A phenylalanine on a helix of the target, an SCP2 domain-containing protein from Actinomadura, marks a largely nonpolar site that also includes a valine and two methionines. The binder is a 64-residue miniprotein that meets this site with two helices. All structures and outcomes here are computed predictions, not measurements.

Target sequence: MSEIVIPDLDDAGEVERFLDRIGGPDDLRALLDAPGVDDPAIDAFVDAAGPSRVLDRLFAIMGERFVPERAGDAAGVVQWSVGTPSGVFTYHVAIADGRARGERGAYTGAVVSLRISAPDLLRLCAGRLHPVTGFTSGKIELQGDMMFGARLSGWFDH

Starting binder: SYEEFERRYEEARRRLQEQAEEIERRAEENGDADAEEVYEKLNQAWIQFAERFDRAKRRYRESQ

Computed backbone of the complex, before any changes:
């Protein structure tokens, strides 16, 4: 059993060092398997570490899971609205030139917009939430080009 | 009408949910189902939904 423990949220140095340890999907899965890690715990960590700092890391991990061979010449921008207790944080992920690059902010002309909570985004990046299951359960609310959105899910590994 | 589009959309979502549940159920029964194969089946189900959505959307636009 994993022995990962959520850091003392009042200790900014401990929180920062903990976030630095999260470099990929395996680290996210280990976090999710730790005792006491549920949606409220994840939300509290996101708030303490700084939502943008955590989300930058999650979108970087998502970009690393992109499989260029599956996407071919596909291009487009997906806008992500991520819900936290302190508000909604907007990112966009640009698919182009065999890469998926996430950046802070909205994007005029995004072909797909979606809404997801921070805990569910973490599960998505960890491979613990399948996009289609997220969509049918309402955890992922998707608008825009439905075909692009459906194809997008196949361009990332698990 | 928009109400007709909404009805067709909800029917398509329900069909997708049923397909996804069936795919997952069969994988559990199999016990050692290939995770990549399950993922591909789920992806294909979502593509079929998107095709149904696009058709419903076209019908709505043509009825305006």
């Amino acid at each position: 059993m994993s022995e990962i423990v959520i850091p003392d949220l009042d200790d900014a140095g401990e929180v920062e060092r903990f976030l630095d340890r999260i470099g990929g999907p395996d680290d996210l899965r280990a976090l999710l398997d730790a005792p006491g890690v549920d949606d409220p715990a994840i939300d509290a960590f996101v708030d303490a570490a700084g939502p943008s700092r955590v989300l930058d890391r999650l979108f970087a991990i998502m970009g690393e899971r992109f499989v260029p061979e599956r996407a071919g010449d596909a291009a487009g921008v997906v806008q992500w609205s991520v819900g936290t207790p302190s508000g909604v944080f907007t990112y966009h992920v640009a698919i182009a030139d065999g890469r998926a690059r996430g950046e802070r902010g909205a994007y005029t002309g995004a072909v797909v917009s979606l809404r997801i909570s921070a805990p569910d985004l973490l599960r998505l990046c960890a491979g613990r939430l399948h996009p289609v299951t997220g969509f049918t359960s309402g955890k992922i609310e998707l608008q825009g080009d439905m075909m692009f959105g459906a194809r997008l899910s196949g361009w990332f590994d698990h | 009408s928009y109400e007709e589009f909404e009805r067709r959309y909800e029917e398509a979502r329900r069909r997708l949910q049923e397909q996804a549940e069936e795919i997952e159920r069969r994988a559990e029964e199999n016990g050692d189902a290939d995770a990549e194969e399950v993922y591909e089946k789920l992806n294909q189900a979502w593509i079929q939904f998107a095709e149904r959505f696009d058709r419903a959307k076209r019908r709505y636009r043509e009825s305006q």

That phenylalanine is Phe135. Every target residue discussed is numbered 70 or higher, and lower numbers belong to the binder. Each candidate is built on and compared with the current lead, the best design so far.

## Candidate 1: E36P

Does E36P compromise recognition of the target?

Prediction: No, recognition is essentially unaffected, and the starting design remains the lead. Glu36, on the binder's second helix, forms a salt bridge with target Arg70, whereas proline makes no lasting contact. Binder Arg13 gains packing against Phe135. The salt bridge appears dispensable.

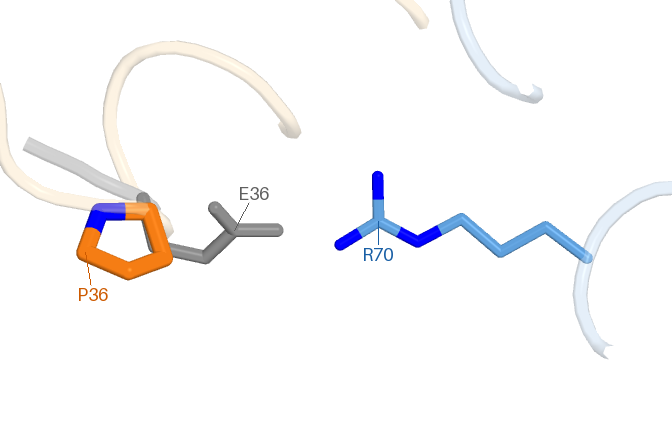
E36P beside target Arg70, with the old side chain gray, the new one orange and the target residue blue. Dashes in these pictures mark polar contacts in a single prediction; a bond that most other predictions lack is treated as absent in the text.

## Candidate 2: W46F and D54E

Any binding penalty from W46F with D54E?

Prediction: None; it's a bonus, and this becomes the current lead. On the second helix, Trp46 lies against target Pro131, Val132, Phe135, Leu142, Ala150 and Ser153. The smaller Phe46 keeps Val132, Phe135 and Ala150. Asp54 only grazes Met147, while the longer Glu54 hydrogen-bonds to the Met146 backbone, despite approaching the like charge of Asp145.

Elsewhere, binder Arg13 settles against Phe135 and Phe49 against Met146, while Tyr39 loses its hydrogen bond to the Ser153 backbone. A better-fitting ring, the longer acid or both could explain the gain.

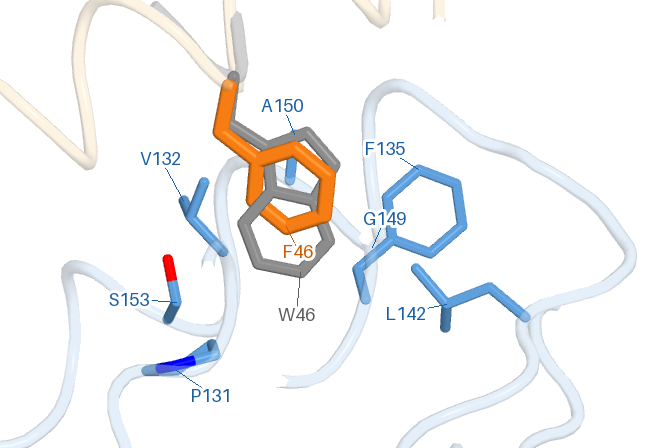
W46F among target residues including Val132, Phe135, Leu142 and Ala150.

## Candidate 3: A50E and E54I

Can A50E with E54I be regarded as beneficial for engaging the target?

Prediction: No, the pair is highly detrimental and is dropped. In the lead, binder Ala50 nestles against target Met146 and Met147, and Glu54 bonds to the Met146 backbone. The candidate cannot be placed reliably on the target. Pushing a larger, charged side chain against the methionines is a plausible cause, though isoleucine may contribute.

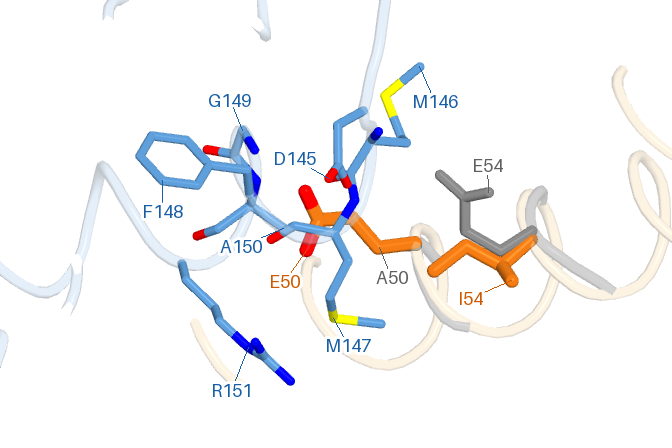
A50E and E54I laid onto the earlier design's pose, near target Asp145, Met146 and Met147.

## Candidate 4: Y39A and F53Y

Could you tell me whether Y39A with F53Y improves affinity?

Prediction: No, affinity is steady, so the lead stays. Binder Tyr39 rests on target His130 and His158; alanine keeps only His158, and binder Leu42 loses Val132. Tyr53 touches Met146 just as phenylalanine does. The large ring at position 39 seems unnecessary.

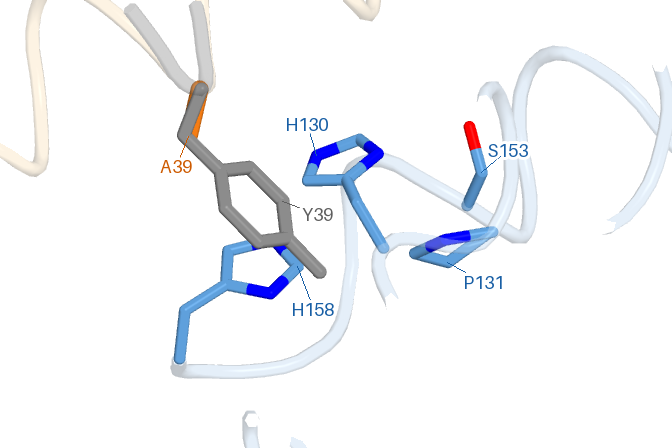
Y39A near target His130, Pro131, Ser153 and His158.

## Candidate 5: F49H

With F49H, would the binder hold the target more firmly?

Prediction: No, less firmly, and the change is not kept. Phe49, on the second helix, spans target Phe135 and Met146. Histidine retains only Phe135, although binder Tyr39 regains its bond to the Ser153 backbone. A smaller, more polar ring probably covers this oily patch less well.

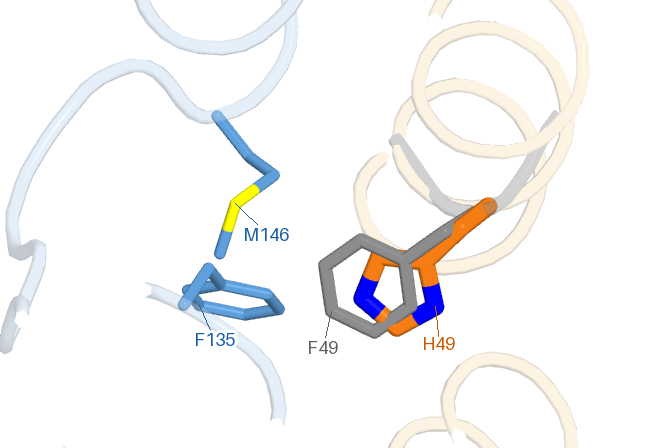
F49H beside target Phe135 and Met146.

## Candidate 6: E36Y and F46V

Can you tell whether E36Y with F46V damages the interface?

Prediction: Yes, binding likely suffers greatly, and the lead stands. In the lead's model, Glu36 hydrogen-bonds to target His158, and Phe46 sits among Val132, Phe135 and Ala150. The candidate yields no trustworthy arrangement from which to read contacts. Valine may be too short to replace the ring, but the two changes are not separated.

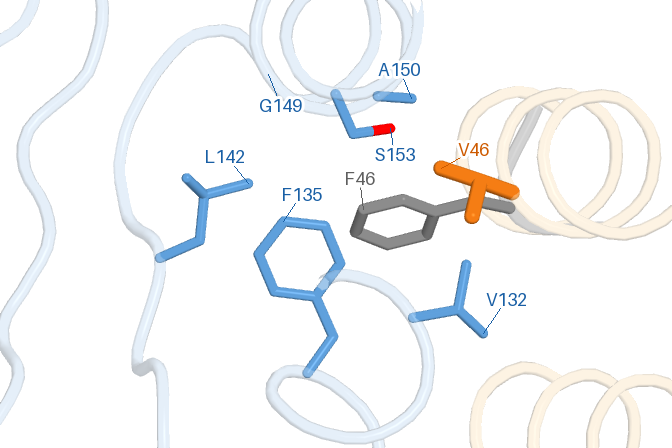
F46V with target Val132, Phe135, Ala150 and their neighbours.

## Candidate 7: R8K and E40D

Do R8K and E40D compromise recognition of the target?

Prediction: No, recognition is about the same, and neither is carried forward. Position 8 on the first helix and position 40 on the second make no persistent target contact before or after. Both changes also preserve charge, so the target probably encounters much the same surface.

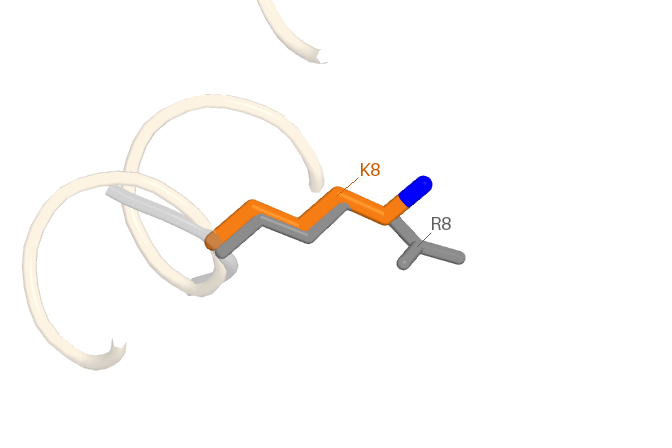
R8K, with no target residue close enough to draw.

## Candidate 8: R13K and F46V

Any binding penalty from R13K with F46V?

Prediction: Yes, a large one, so the pair is discarded. Arg13, on the first helix, hydrogen-bonds to the backbone of target Phe135 and Thr136. Lysine loses those bonds but still leans on Phe135. Val46 keeps Val132 and Ala150 but no longer reaches Phe135. Both candidates containing valine here fare very poorly, which casts suspicion on it without isolating it.

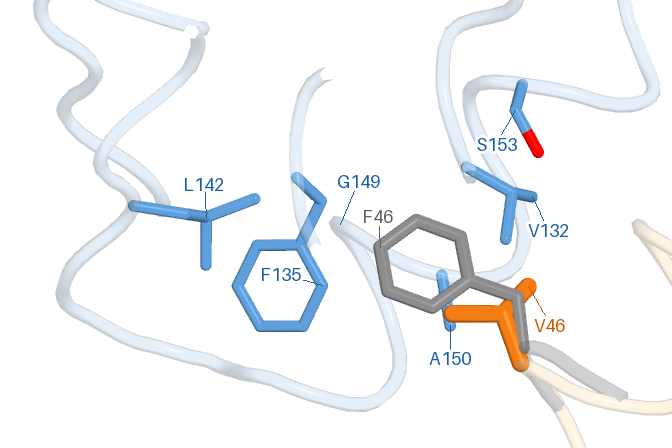
F46V facing target residues including Val132, Phe135 and Ala150.

## Candidate 9: A20W and F49M

Can A20W with F49M be considered beneficial for engaging the target?

Prediction: No, it is severely detrimental, and the lead is unchanged. Ala20, on the first helix, just brushes target Val132, while Phe49 covers Phe135 and Met146. No dependable complex emerges for the candidate. Tryptophan may crowd the interface, methionine may be a poor substitute for a flat ring, or both.

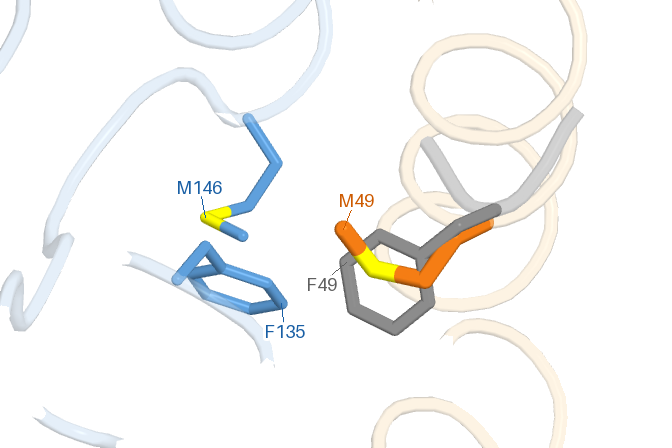
F49M beside target Phe135 and Met146.

## Candidate 10: R13V and F46H

Would you say that R13V with F46H improves affinity?

Prediction: No, affinity drops, and neither change is kept. Binder Val13 touches target Phe135 and Thr136 but cannot make arginine's hydrogen bonds. His46 holds Val132 and Ala150 while losing Phe135, and binder Ile47 loses Met147. A polar ring may suit this nonpolar spot less well, though R13V could share the cost.

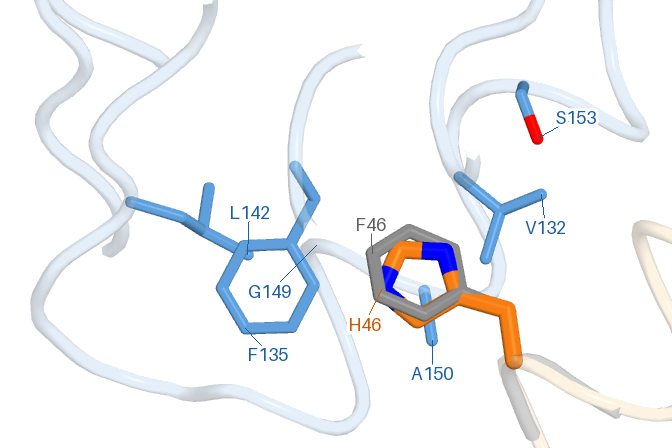
F46H among target residues including Val132, Phe135 and Ala150.

## Candidate 11: F46I and E54Q

Given F46I and E54Q, would the binder grip more firmly?

Prediction: No, far less firmly, so the lead remains. The changes replace the binder ring that meets target Phe135 and the acid that bonds to the Met146 backbone. The resulting placement is too uncertain to describe. Isoleucine, like valine, branches close to the backbone, so position 46 may need a particular shape as well as nonpolar character.

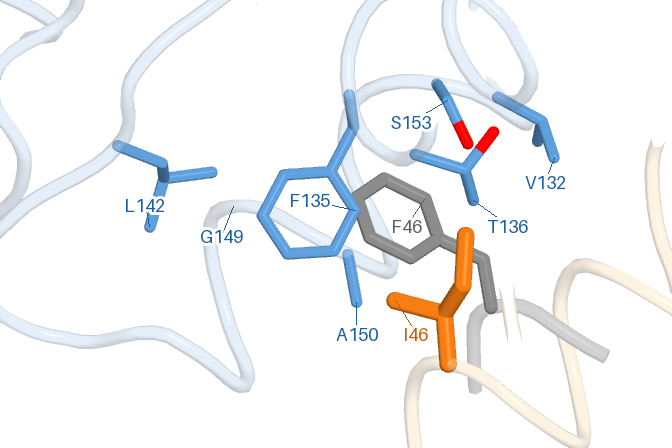
F46I near target Val132, Phe135, Thr136 and Ala150.

## Candidate 12: F46Q and F53Q

Do F46Q and F53Q damage the interface?

Prediction: Yes, binding likely suffers, and both are set aside. Binder Gln46 keeps target Val132 and Ala150 but loses Phe135, and Gln53 gives up the ring's contact with Met146. Ile47 also parts from Met147, and Glu54 loses its backbone hydrogen bond. Swapping two rings for polar amides probably leaves the nonpolar site poorly covered.

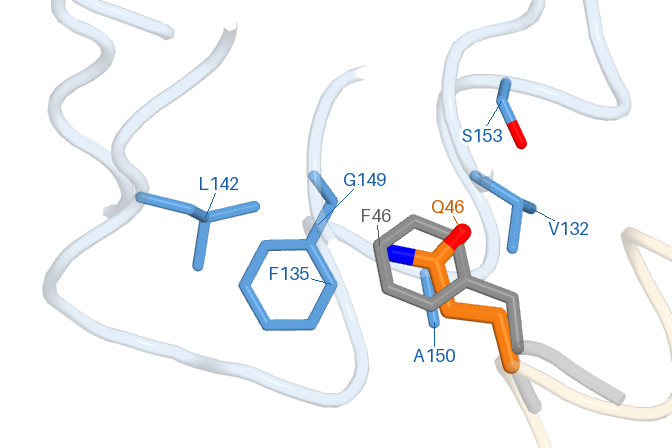
F46Q with target Val132, Phe135, Ala150 and surrounding residues.

## Candidate 13: R13E and E54N

Does R13E with E54N compromise recognition?

Prediction: No, recognition is about the same, and the lead is retained. Binder Glu13 and Asn54 only skim target Phe135 and Met147, respectively, and the hydrogen bonds to the backbone of Phe135, Thr136 and Met146 disappear. The contacts do not explain why this costs so little. Perhaps these bonds offer little advantage over bonds to water.

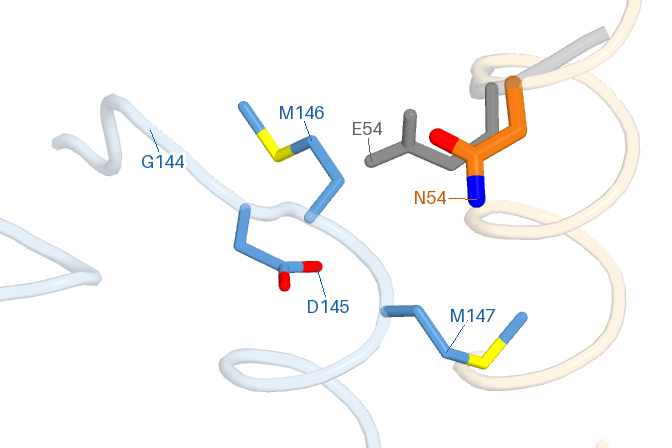
E54N near target Gly144, Asp145, Met146 and Met147.

## Candidate 14: Y39S

Any binding penalty from Y39S?

Prediction: None; it brings a gain, and this becomes the current lead. On the second helix, Tyr39 lies against target His130 and His158. Serine trades that packing for a hydrogen bond to His130. Since alanine here, tested alongside F53Y, gives no gain, the benefit probably comes from a well-placed hydroxyl more than from smaller size.

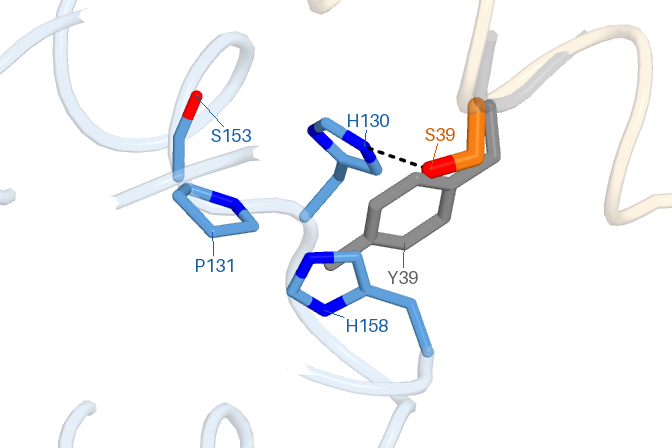
Y39S near target His130, Pro131, Ser153 and His158.

## Candidate 15: E36Q

Can E36Q be regarded as beneficial for engagement?

Prediction: No, it is inconsequential and is not adopted. Binder Glu36 pairs with target Arg70 in a salt bridge, while neutral glutamine scarcely reaches it. As with proline at this position, losing the charge pair appears to matter little.

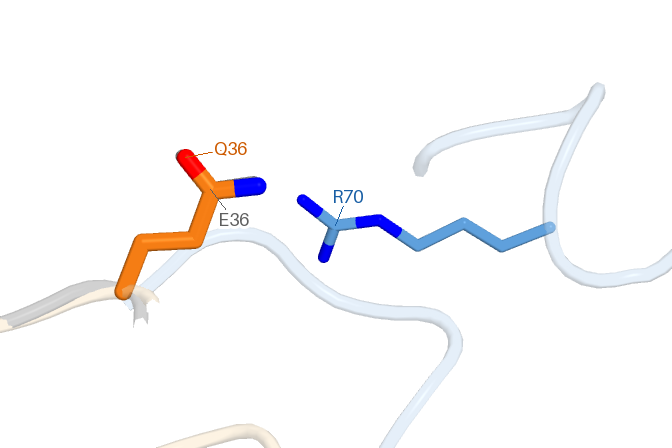
E36Q beside target Arg70.

## Candidate 16: Q17R and F53Y

Could you say whether Q17R with F53Y improves affinity?

Prediction: No, affinity holds level, and the lead stays. On the first helix, Arg17 rests against target Thr136 as glutamine does. Tyr53 likewise preserves the contact with Met146. The added charge and hydroxyl find no new partners, which fits the unchanged outcome.

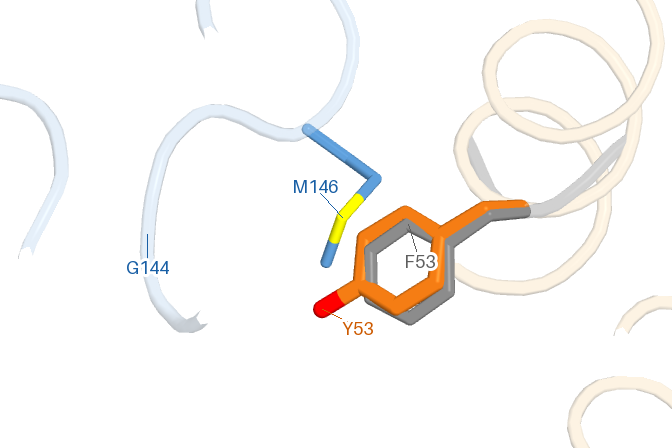
F53Y near target Gly144 and Met146.

## Candidate 17: R13K

Can you tell whether R13K damages the interface?

Prediction: No, binding likely holds, and the lead keeps arginine. Binder Lys13 preserves the packing against target Phe135 but loses the hydrogen bond to its backbone. This tolerance points to F46V as the main cause of candidate 8's large loss, although the two backgrounds differ at position 39.

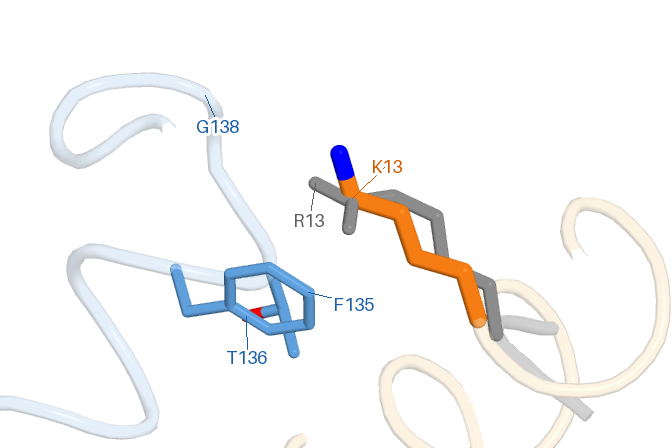
R13K beside target Phe135, Thr136 and Gly138.

## The resulting design

Candidate 14 is the best overall, carrying W46F, D54E and Y39S. It is predicted to bind far better than the starting design, and its interface is modelled with confidence.

Final binder: SYEEFERRYEEARRRLQEQAEEIERRAEENGDADAEEVSEKLNQAFIQFAERFERAKRRYRESQ

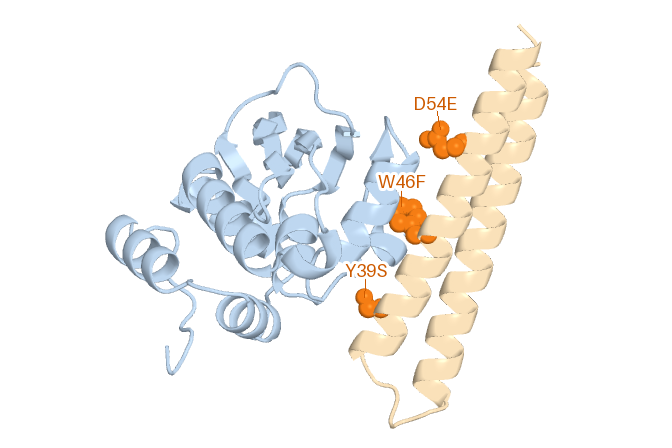
The whole final complex, with the target pale blue, the binder pale orange and side chains that differ from the start as orange spheres.

## What this target wants

The predictions favor a nonpolar core on the binder's second helix: phenylalanine at 46 against target Val132, Phe135 and Ala150, and phenylalanine at 49 spanning Phe135 and Met146. A small Ala50 appears to suit the two methionines, and either phenylalanine or tyrosine serves at 53. Binder Leu16, Leu42 and Ile47 extend the packing, while Glu24 and Asn43 hydrogen-bond to Thr133 and Ser153, respectively, though these positions are untested.

Beside that core, the predictions favor serine at 39, within hydrogen-bonding reach of target His130. Positions 13, 17, 36 and 54 each tolerate at least some substitution, even where a salt bridge or hydrogen bond is lost.

They disfavor histidine at 49. On the less direct evidence of paired changes, they also argue against valine, isoleucine or polar side chains at 46, and possibly against a charge at 50 or bulk at 20.